Scientist: What catches my eye on this target, the STY0301 family protein from Caulobacter, is a phenylalanine on a strand, with small alanines nearby and a loop carrying both acidic and basic residues a short way off. The binder is a nanobody.

Target: MRRYLLSMIAVGTMMTATAAHAVQMSCPASQKSKALNAASLFDGPPEGMVELRPEEGKEKNGLLRTYWMLGDIHKAGRVPHLVCGYEDGGQVVMKLGKTVRACIRFVRTDKKGASSVFSVRCE
Starting nanobody: QVQLVESGGGLVRPGGSLRLSCAASGSTFSIYSMGWYRQAPGKQRELVARIFTSGITFYADSVKGRFTISRDNAKNAVYLQMNSLKPEDTAVYYCNARDGVSSSTQYWGQGTQVTVSS

This is the structural model for those sequences.
């Protein structure tokens, strides 16, 4: 469980609003009735061609997790971009603001060994 | 180290199609971002299309909807399907491989001539 707390009230005080690790951005599951099948993150605009290598996590519920931590890009004053790809070749590009700290990409492998991106969540 | 060899160029009439192939050998192909560039006489080499390790693609505006880049990691190959060719597509087309992490290190093929002419 990713955890991010808004704040903790000091001694003898009530808790402030909990830090919610809500999904701030995600790839739409479909575009023009075509399913999501690819996604990646870029350091800066994708035209600059700096694709970020994700870290690999463990498989869970048949989905391999891969992820990116975005803090260093934000500290450098650059803007990470999420690109979502669909079965028809369509793509969506989304700028990720400074409040987005990480993205997790879930990859599904079918019985024939073909892999596709099931979903991406950025929090 | 990657060696790249292009093929599939030739002479075609306007409105025709060609399919370029680029065979890669050497290092593991799947870690490279692959691209097609072109250079017409007297012009700078320009990006035509790129396909990243993730499968995400980019196209120059002048070729969107007409050209399709694809890759086959099992065959260590990248392809450029060129449809609805125009005289302004005439150029030498080069295959390019780039380490996807940020390296200035790139590899280029020898080029293949595409000529679109009546």
């Amino acid at each position: 469980m990713r955890r991010y707390l808004l704040s903790m009230i000091a001694v003898g005080t009530m808790m402030t609003a909990t830090a919610a690790h809500a999904v701030q951005m995600s790839c739409p599951a479909s575009q023009k009735s075509k399913a999501l099948n690819a996604a990646s993150l870029f350091d800066g605009p994708p035209e600059g061609m700096v694709e970020l290598r994700p870290e690999e996590g463990k498989e869970k519920n048949g989905l391999l997790r891969t992820y990116w931590m975005l803090g260093d890009i934000h500290k450098a004053g650059r803007v990470p971009h999420l690109v979502c790809g669909y079965e028809d070749g369509g793509q969506v590009v989304m700028k990720l603001g400074k409040t987005v700290r990480a993205c997790i990409r879930f990859v599904r492998t079918d019985k024939k060994g073909a892999s596709s991106v099931f979903s991406v969540r950025c929090e | 180290q990657v060696q790249l060899v292009e093929s599939g160029g030739g002479l075609v009439r306007p409105g025709g199609s060609l399919r370029l192939s680029c065979a890669a050998s050497g290092s593991t192909f799947s870690i490279y971002s692959m691209g097609w560039y072109r250079q017409a006489p007297g012009k700078q080499r320009e990006l035509v299309a790129r396909i990243f390790t993730s499968g995400i693609t980019f196209y120059a505006d002048s070729v969107k909807g007409r050209f399709t880049i694809s890759r086959d990691n099992a065959k260590n190959a990248v392809y450029l399907q060129m449809n609805s060719l125009k005289p302004e597509d005439t150029a030498v087309y080069y295959c390019n491989a780039r380490d996807g992490v940020s390296s200035s290190t790139q590899y280029w093929g020898q080029g293949t001539q595409v000529t679109v002419s009546s």

Scientist: That phenylalanine is the target's Phe42. What touches it at the start?

Colleague: Mainly the nanobody's second binding loop, CDR2. Binder Phe52 sits against target Phe42, Met49 and Glu51, while binder Ile56 packs among Ala38, Ala39, Phe42 and Val83. Binder Ser54 hydrogen-bonds to Glu51, Thr57 bonds to Gln91 through both backbone and side chain, and Phe58 rests on Pro46. Numbers simply count along each chain. None of this is measured: the structures are models, and every verdict on binding is a computed call from how a structure prediction model scored the interface.

Scientist: Start in CDR2 and CDR3 together. Indicate whether Thr57Arg + Arg98Leu raises, lowers, or preserves binding to the target.

Colleague: Preserves it, by prediction; the two rank about level, and the starting design stays the parent. Arg57 keeps the backbone hydrogen bond to the target's Gln91 but loses the side-chain one. In CDR3, Arg98 only grazed Met49, and Leu98 finds no lasting partner. Little was at stake at 98, which may be part of why the result is flat.

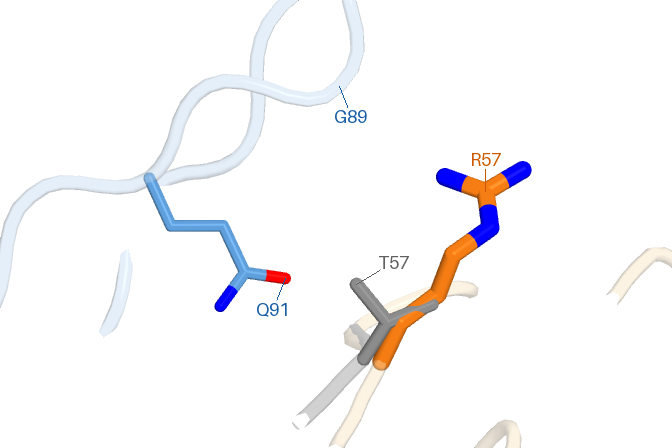
Close-up of Thr57Arg, with the old side chain gray, the new one orange, and the target's Gly89 and Gln91 blue. Only one of the repeated predictions is pictured each time, with dashes for its possible hydrogen bonds; the description keeps to bonds found in a majority of the models.

Scientist: Now the residue facing Phe42. Predict the direction in which Phe52Tyr shifts affinity for the target.

Colleague: Downward; affinity is predicted to drop, so the parent is unchanged. Phe52 packs on the target's Phe42, Met49 and Glu51. With Tyr52 the model no longer settles on a trustworthy arrangement, so there are no new contacts to read. Tyrosine adds only a hydroxyl to the ring, and perhaps that polar group is poorly accommodated here.

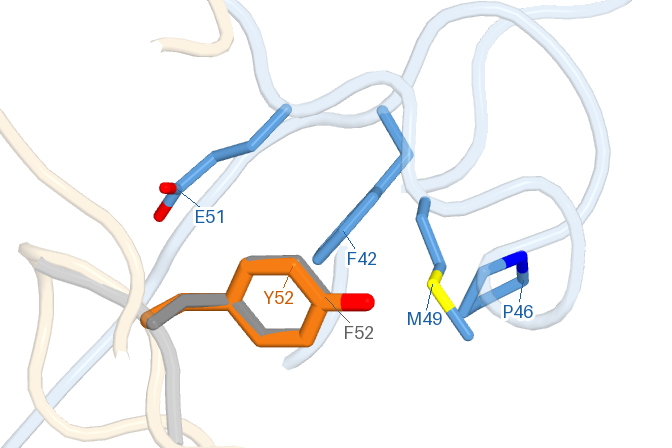
Close-up of Phe52Tyr beside the target's Phe42, Pro46, Met49 and Glu51.

Scientist: What verdict would you give Phe52Asp + Arg98Phe for binding the target?

Colleague: Unfavourable; predicted binding goes down by a large margin, and the parent stays. Neither new side chain gets a reliable placement. Asp52 would swap an aromatic ring for a negative charge in a spot where the old ring touched the target's Glu51, and like charges repel. That is a likely contributor, but Arg98Phe changes too, so the blame can't be divided.

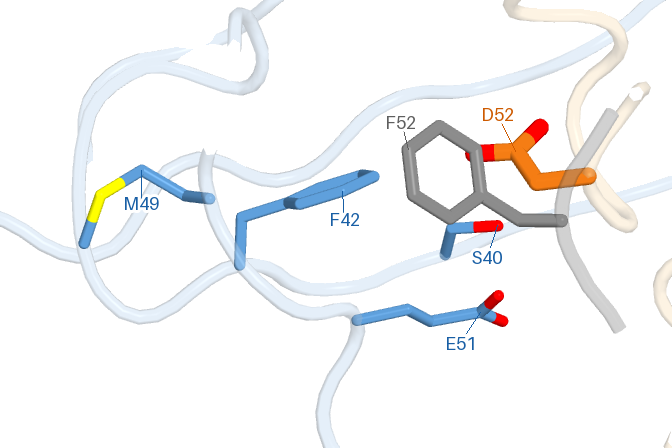
Close-up of Phe52Asp, with the target's Ser40, Phe42, Met49 and Glu51 drawn.

Scientist: And larger aromatics: does the Phe52Trp + Ile56Phe variant show enhanced affinity over the running best?

Colleague: No, much diminished in the predictions; the parent holds. Ile56 had packed on the target's Ala38, Ala39, Phe42 and Val83, with Phe52 alongside on Phe42, Met49 and Glu51. Once both are enlarged, the model can't place either one dependably. The added bulk may simply not fit, though the pair doesn't show which mutation matters more.

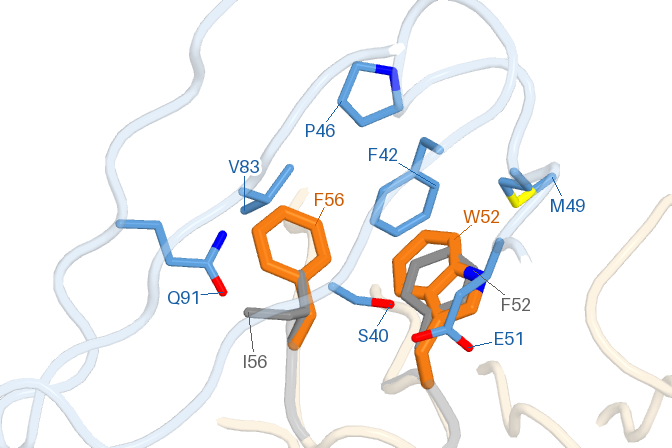
Close-up of Ile56Phe and Phe52Trp, laid onto the earlier design's pose, with the target's Ser40, Phe42, Pro46, Met49, Glu51, Val83 and Gln91.

Scientist: I'd welcome your opinion on whether Phe58Asn + Ser104Gly pushes the affinity of the binder up or down.

Colleague: Down, and a long way, as modelled. The parent remains. Phe58, at the far end of CDR2, packs on the target's Pro46, whereas Ser104 in CDR3 has no steady contact to lose. The variant has no dependable pose. Trading a greasy ring for a polar amide is a plausible cause, but glycine's extra flexibility at 104 can't be ruled out.

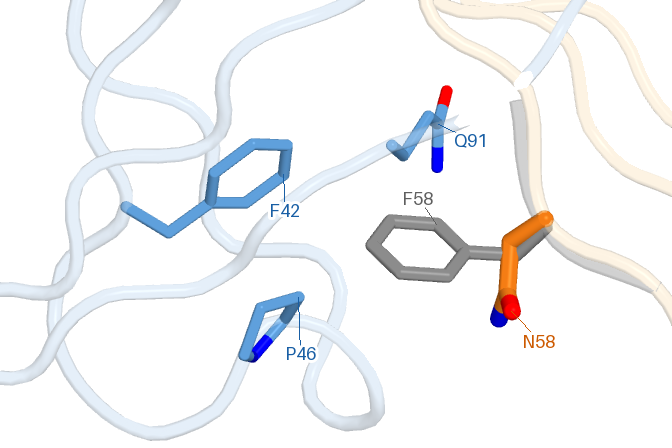
Close-up of Phe58Asn, laid onto the earlier design's pose, with the target's Phe42, Pro46 and Gln91.

Scientist: Back to the middle of CDR2. Indicate whether Ser54Tyr + Val101Ala raises, lowers, or preserves binding to the target.

Colleague: Raises it, according to the predictions, so this variant becomes the parent, carrying Tyr54 and Ala101. Ser54 gives up its hydrogen bond to the target's Glu51; Tyr54 packs on Arg105 and Val107 instead. In CDR3, Ala101 packs on Val50 and Glu51, which Val101 only brushed, and binder Asp99 gains a salt bridge with target Arg53. The large aromatic surface at 54 probably helps, but two mutations arrive together here.

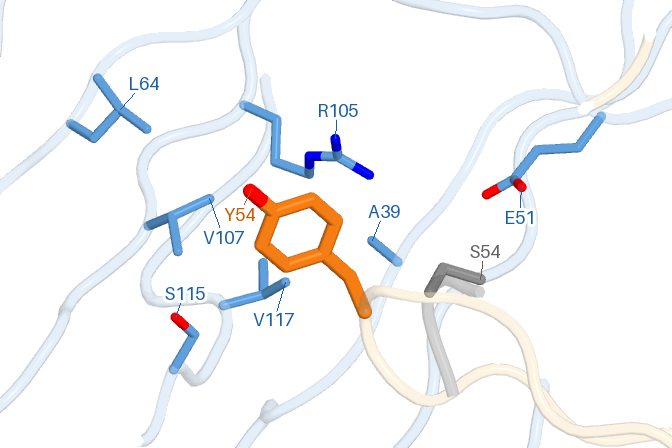
Close-up of Ser54Tyr, with the target's Ala39, Glu51, Leu64, Arg105, Val107, Ser115 and Val117.

Scientist: On that new parent, predict the direction in which Thr57Leu shifts affinity for the target.

Colleague: Downward; affinity is expected to drop, and the parent stays put. Leu57 keeps the backbone hydrogen bond to the target's Gln91 but can't replace the one from threonine's side chain. Arg57 lost that bond too and came out level, albeit with a second mutation, so the bond alone may not decide it. A greasy side chain beside polar Gln91 could be the poorer match.

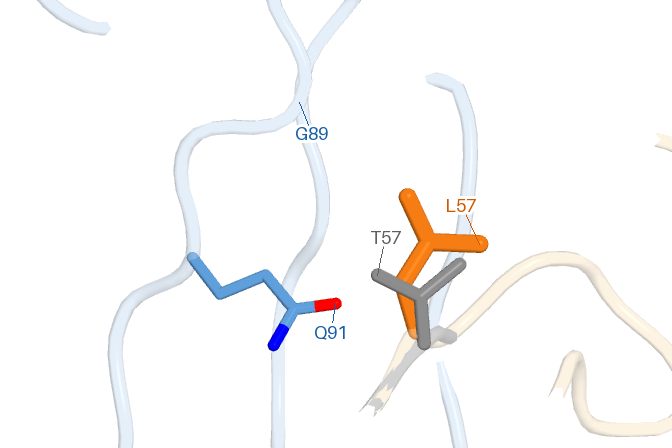
Close-up of Thr57Leu near the target's Gly89 and Gln91.

Scientist: What verdict would you give Tyr54Ala + Ala101Val for binding the target?

Colleague: Strongly unfavourable; predicted binding goes down sharply, and the parent is kept. Tyr54 had packed on the target's Arg105 and Val107, and Ala101 on Val50 and Glu51. Neither replacement has a pose worth trusting. Alanine at 54 removes nearly all of the tyrosine's surface, a likely loss, though Ala101Val may share in it.

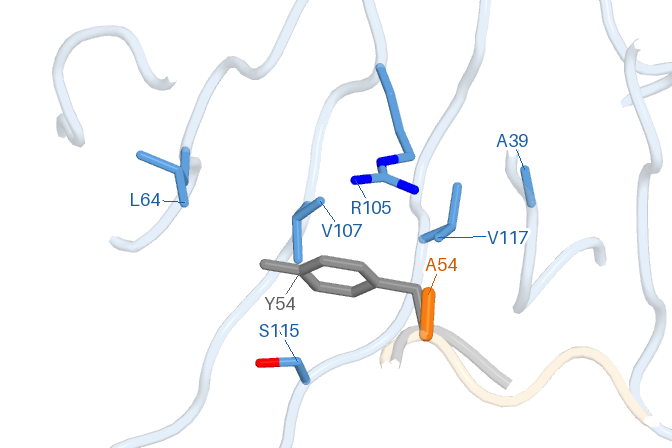
Close-up of Tyr54Ala, laid onto the earlier design's pose, with the target's Ala39, Leu64, Arg105, Val107, Ser115 and Val117.

Scientist: Position 52 again. Does the Phe52Gln variant show enhanced affinity over the running best?

Colleague: Yes, greatly enhanced by the model's reckoning, and Gln52 joins Tyr54 and Ala101 in the parent. Its side chain still packs on the target's Phe42 and Glu51, and now hydrogen-bonds to the backbone of Met49 and Glu51. Around it, binder Ser33 and Arg50 come to rest on Val50, and Leu47 moves from Met49 to Gly48. A neutral, polar amide seems to suit that exposed backbone better than a ring that can't hydrogen-bond in this way.

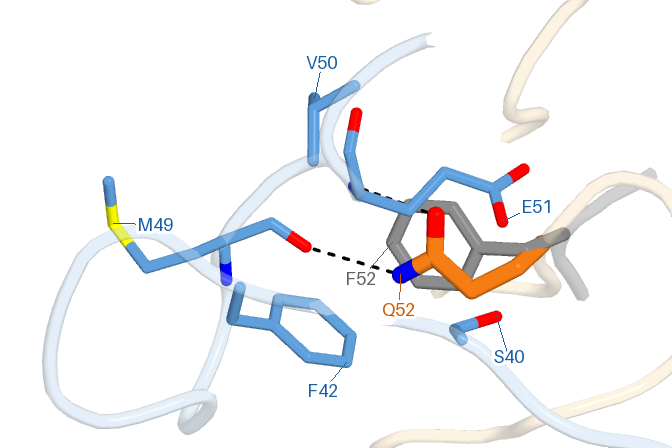
Close-up of Phe52Gln, with the target's Ser40, Phe42, Met49, Val50 and Glu51.

Scientist: Could CDR1 reach the same loop? I'd welcome your opinion on whether Ser33Gln pushes the affinity of the binder up or down.

Colleague: Down, as predicted, so Ser33 stays in the parent. That is awkward to explain, because Gln33 keeps the packing on the target's Val50 and adds both packing and a hydrogen bond to Glu51. Binder Arg50 also gains a bond to the backbone of Gly48. The one recorded loss is binder Thr53 no longer packing on Glu51. The longer side chain may crowd its neighbour, but the contacts don't settle it.

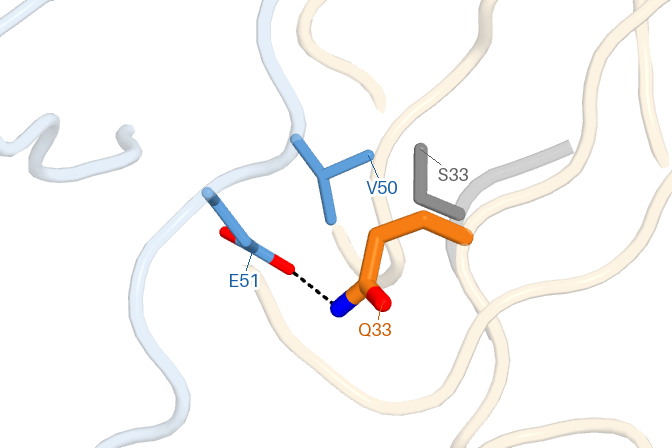
Close-up of Ser33Gln, with the target's Val50 and Glu51.

Scientist: Indicate whether Tyr54Leu + Phe58Asn raises, lowers, or preserves binding to the target.

Colleague: Lowers it, by a wide predicted margin; no change of parent. In the current parent, Tyr54 covers the target's Arg105, Val107, Ser115 and Val117, and Phe58 packs on Glu47 and Gly48. The model finds no convincing position for Leu54 or Asn58. Both mutations give up an aromatic ring, which probably hurts, but this pair can't say which loss weighs more.

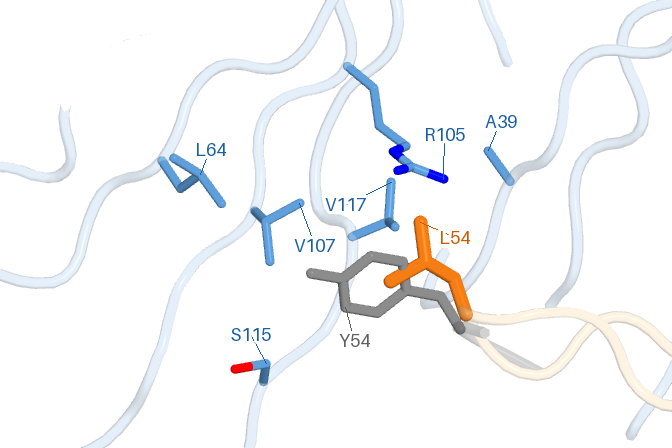
Close-up of Tyr54Leu, laid onto the earlier design's pose, with the target's Ala39, Leu64, Arg105, Val107, Ser115 and Val117.

Scientist: Then take one alone. Predict the direction in which Phe58Asn shifts affinity for the target.

Colleague: Downward; affinity likely drops, on the model's evidence, and Phe58 is retained. Asn58 merely grazes the target's Gly48, where the ring had packed on Glu47 and Gly48. The effect spreads: binder Ile56 loses its packing on Phe42 and Cys84, and Thr57 its side-chain hydrogen bond to Gln91. With no partner mutation, this points to the ring at 58 helping to hold that end of CDR2 in place.

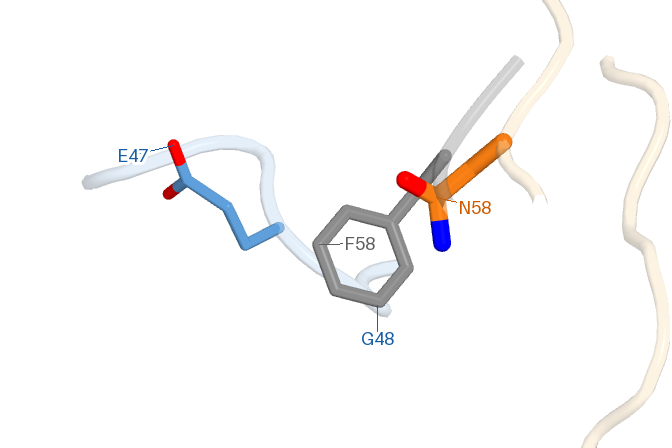
Close-up of Phe58Asn, with the target's Glu47 and Gly48.

Scientist: And the other position by itself: what verdict would you give Tyr54Ala for binding the target?

Colleague: Very unfavourable; binding is predicted to go far down, and the parent keeps Tyr54. The binder shifts on the target. Ala54 ends up against Ala39 and Val83, with backbone hydrogen bonds to Ser40 and Gln91, while the tyrosine's packing on Arg105, Val107, Ser115 and Val117 disappears. So does the packing of binder Ser33 and Arg50 on Val50. The likeliest reading is that alanine is too small to hold the original pose.

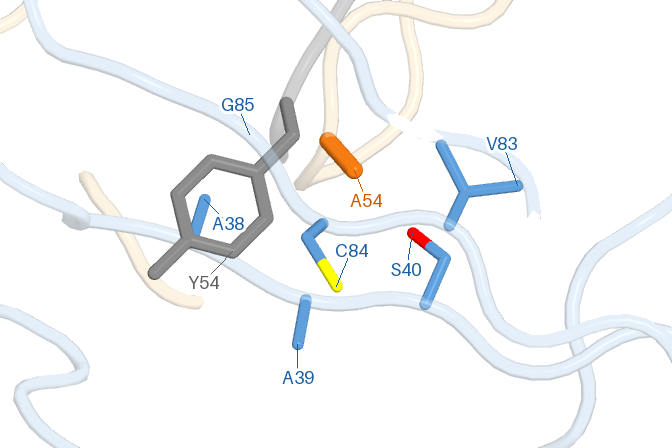
Close-up of Tyr54Ala, the old binder laid onto the new pose, with the target's Ala38, Ala39, Ser40, Val83, Cys84 and Gly85.

Scientist: Over to CDR3. Does the Arg98Phe + Asp99Asn variant show enhanced affinity over the running best?

Colleague: No, heavily diminished in the predictions; the parent stands. Phe98 still packs on the target's Val50, as Arg98 did. Asn99, though, hardly meets Arg53, where Asp99 had formed a salt bridge. Asparagine has no negative charge to offer arginine, so that loss is the more visible suspect, though not an isolated one.

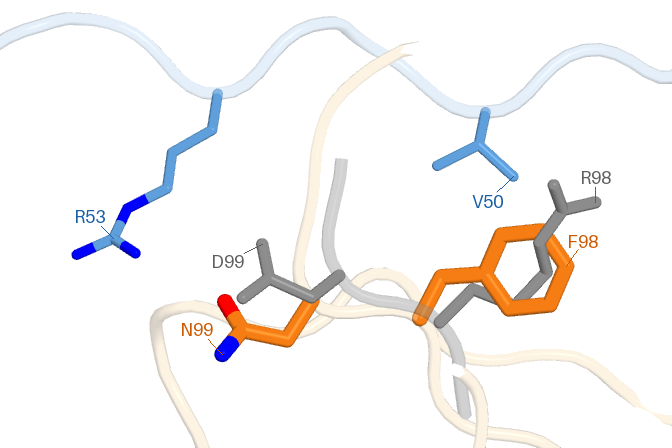
Close-up of Arg98Phe and Asp99Asn, with the target's Val50 and Arg53.

Scientist: I'd welcome your opinion on whether Gln52Glu pushes the affinity of the binder up or down.

Colleague: Down, in the model's estimate, so Gln52 remains. Glu52 packs on the target's Ser40, Phe42, Val50 and Glu51, and still hydrogen-bonds to the backbone of Glu51, but the bond to Met49's backbone is gone. It also brings a negative charge close to that of Glu51, and repulsion is the probable cost. Binder Thr53 loses its backbone hydrogen bond and packing on Glu51 as well.

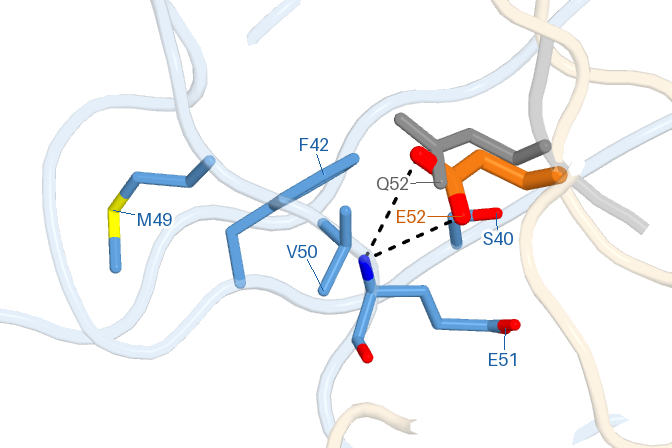
Close-up of Gln52Glu, with the target's Ser40, Phe42, Met49, Val50 and Glu51.

Scientist: CDR3 has a glycine near the charged loop. Indicate whether Gly100Tyr raises, lowers, or preserves binding to the target.

Colleague: Preserves it, as far as the predictions can tell; it ranks about equal, and the parent keeps Gly100. Tyr100 packs on the target's Glu51, Leu52, Arg53 and Pro54, where glycine made only glancing contact. Against that, binder Thr53 stops packing on Glu51. Gains and losses may roughly cancel, so extra contact doesn't automatically mean a better score.

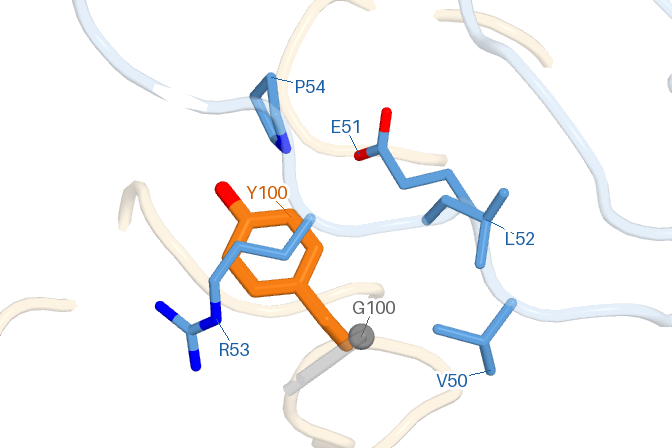
Close-up of Gly100Tyr, with the target's Val50, Glu51, Leu52, Arg53 and Pro54.

Scientist: Predict the direction in which Ser33Glu + Asp99Tyr shifts affinity for the target.

Colleague: Steeply downward; affinity is predicted to fall far, with no change to the parent. Ser33 had packed on the target's Val50, and Asp99 had its salt bridge with Arg53. Neither Glu33 nor Tyr99 can be placed with any confidence. Charge offers a plausible account: an acid is added near Glu51, and the one facing Arg53 is removed. The two effects stay entangled.

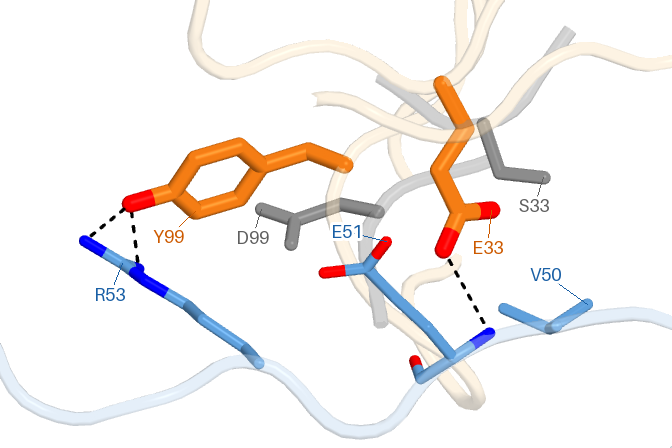
Close-up of Asp99Tyr and Ser33Glu, with the target's Val50, Glu51 and Arg53.

Scientist: What verdict would you give Phe58Tyr + Asp99Leu for binding the target?

Colleague: Unfavourable; predicted binding goes down by a lot, and the parent is kept. Phe58 had packed on the target's Glu47 and Gly48, and Asp99 had paired with Arg53. The variant's pose is too uncertain to interpret. Leucine can't form a salt bridge, so that loss is a fair suspicion, but the added hydroxyl at 58 may matter too.

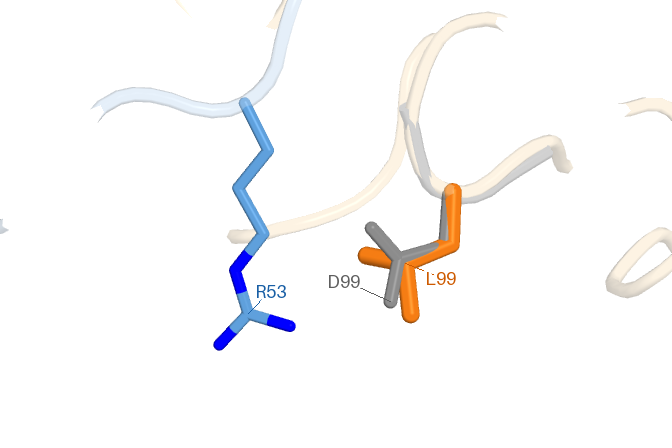
Close-up of Asp99Leu, laid onto the earlier design's pose, with the target's Arg53.

Scientist: So which design stands at the end?

Colleague: The parent with Ser54Tyr, Val101Ala and Phe52Gln, predicted to be far better than the start, with a confidently modelled interface. Whether it really binds is unknown.

Final design: QVQLVESGGGLVRPGGSLRLSCAASGSTFSIYSMGWYRQAPGKQRELVARIQTYGITFYADSVKGRFTISRDNAKNAVYLQMNSLKPEDTAVYYCNARDGASSSTQYWGQGTQVTVSS

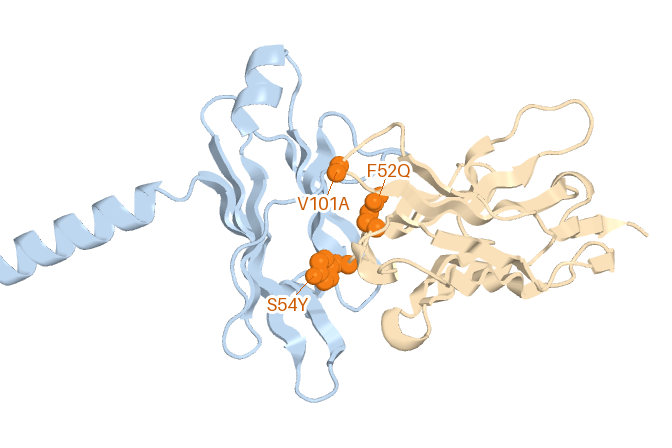
The whole final complex, target pale blue and binder pale orange, with the side chains that differ from the start as orange spheres.

Scientist: What does this target want from a binder, then?

Colleague: The predictions favor a CDR2 that does most of the work. At 52, they favor a neutral, polar glutamine that packs by Phe42 and bonds to the backbone of Met49 and Glu51; avoid acids near Glu51, and the aromatics tried there did less well. At 54, keep a large aromatic over Arg105, Val107, Ser115 and Val117, since alanine alone costs a great deal. At 58, keep phenylalanine, as asparagine alone is worse.

Ile56 fills the greasy patch of Ala38, Ala39, Phe42 and Val83; its one replacement, a bulkier phenylalanine, failed alongside another mutation, so caution is fair there. At 57, threonine suits Gln91 and leucine looks worse, while arginine came out level in a pair.

In CDR3, an acid at 99 facing Arg53 looks valuable: every replacement scored far worse, though always with a second mutation. Small residues serve at 33 and 100, where glutamine at 33 lowers the prediction and tyrosine at 100 adds nothing clear. Alanine at 101 came in with Tyr54, so its own share is unproven. Above all, judge a mutation by whether it suits its neighbours in charge, size and polarity, not by how many contacts it adds.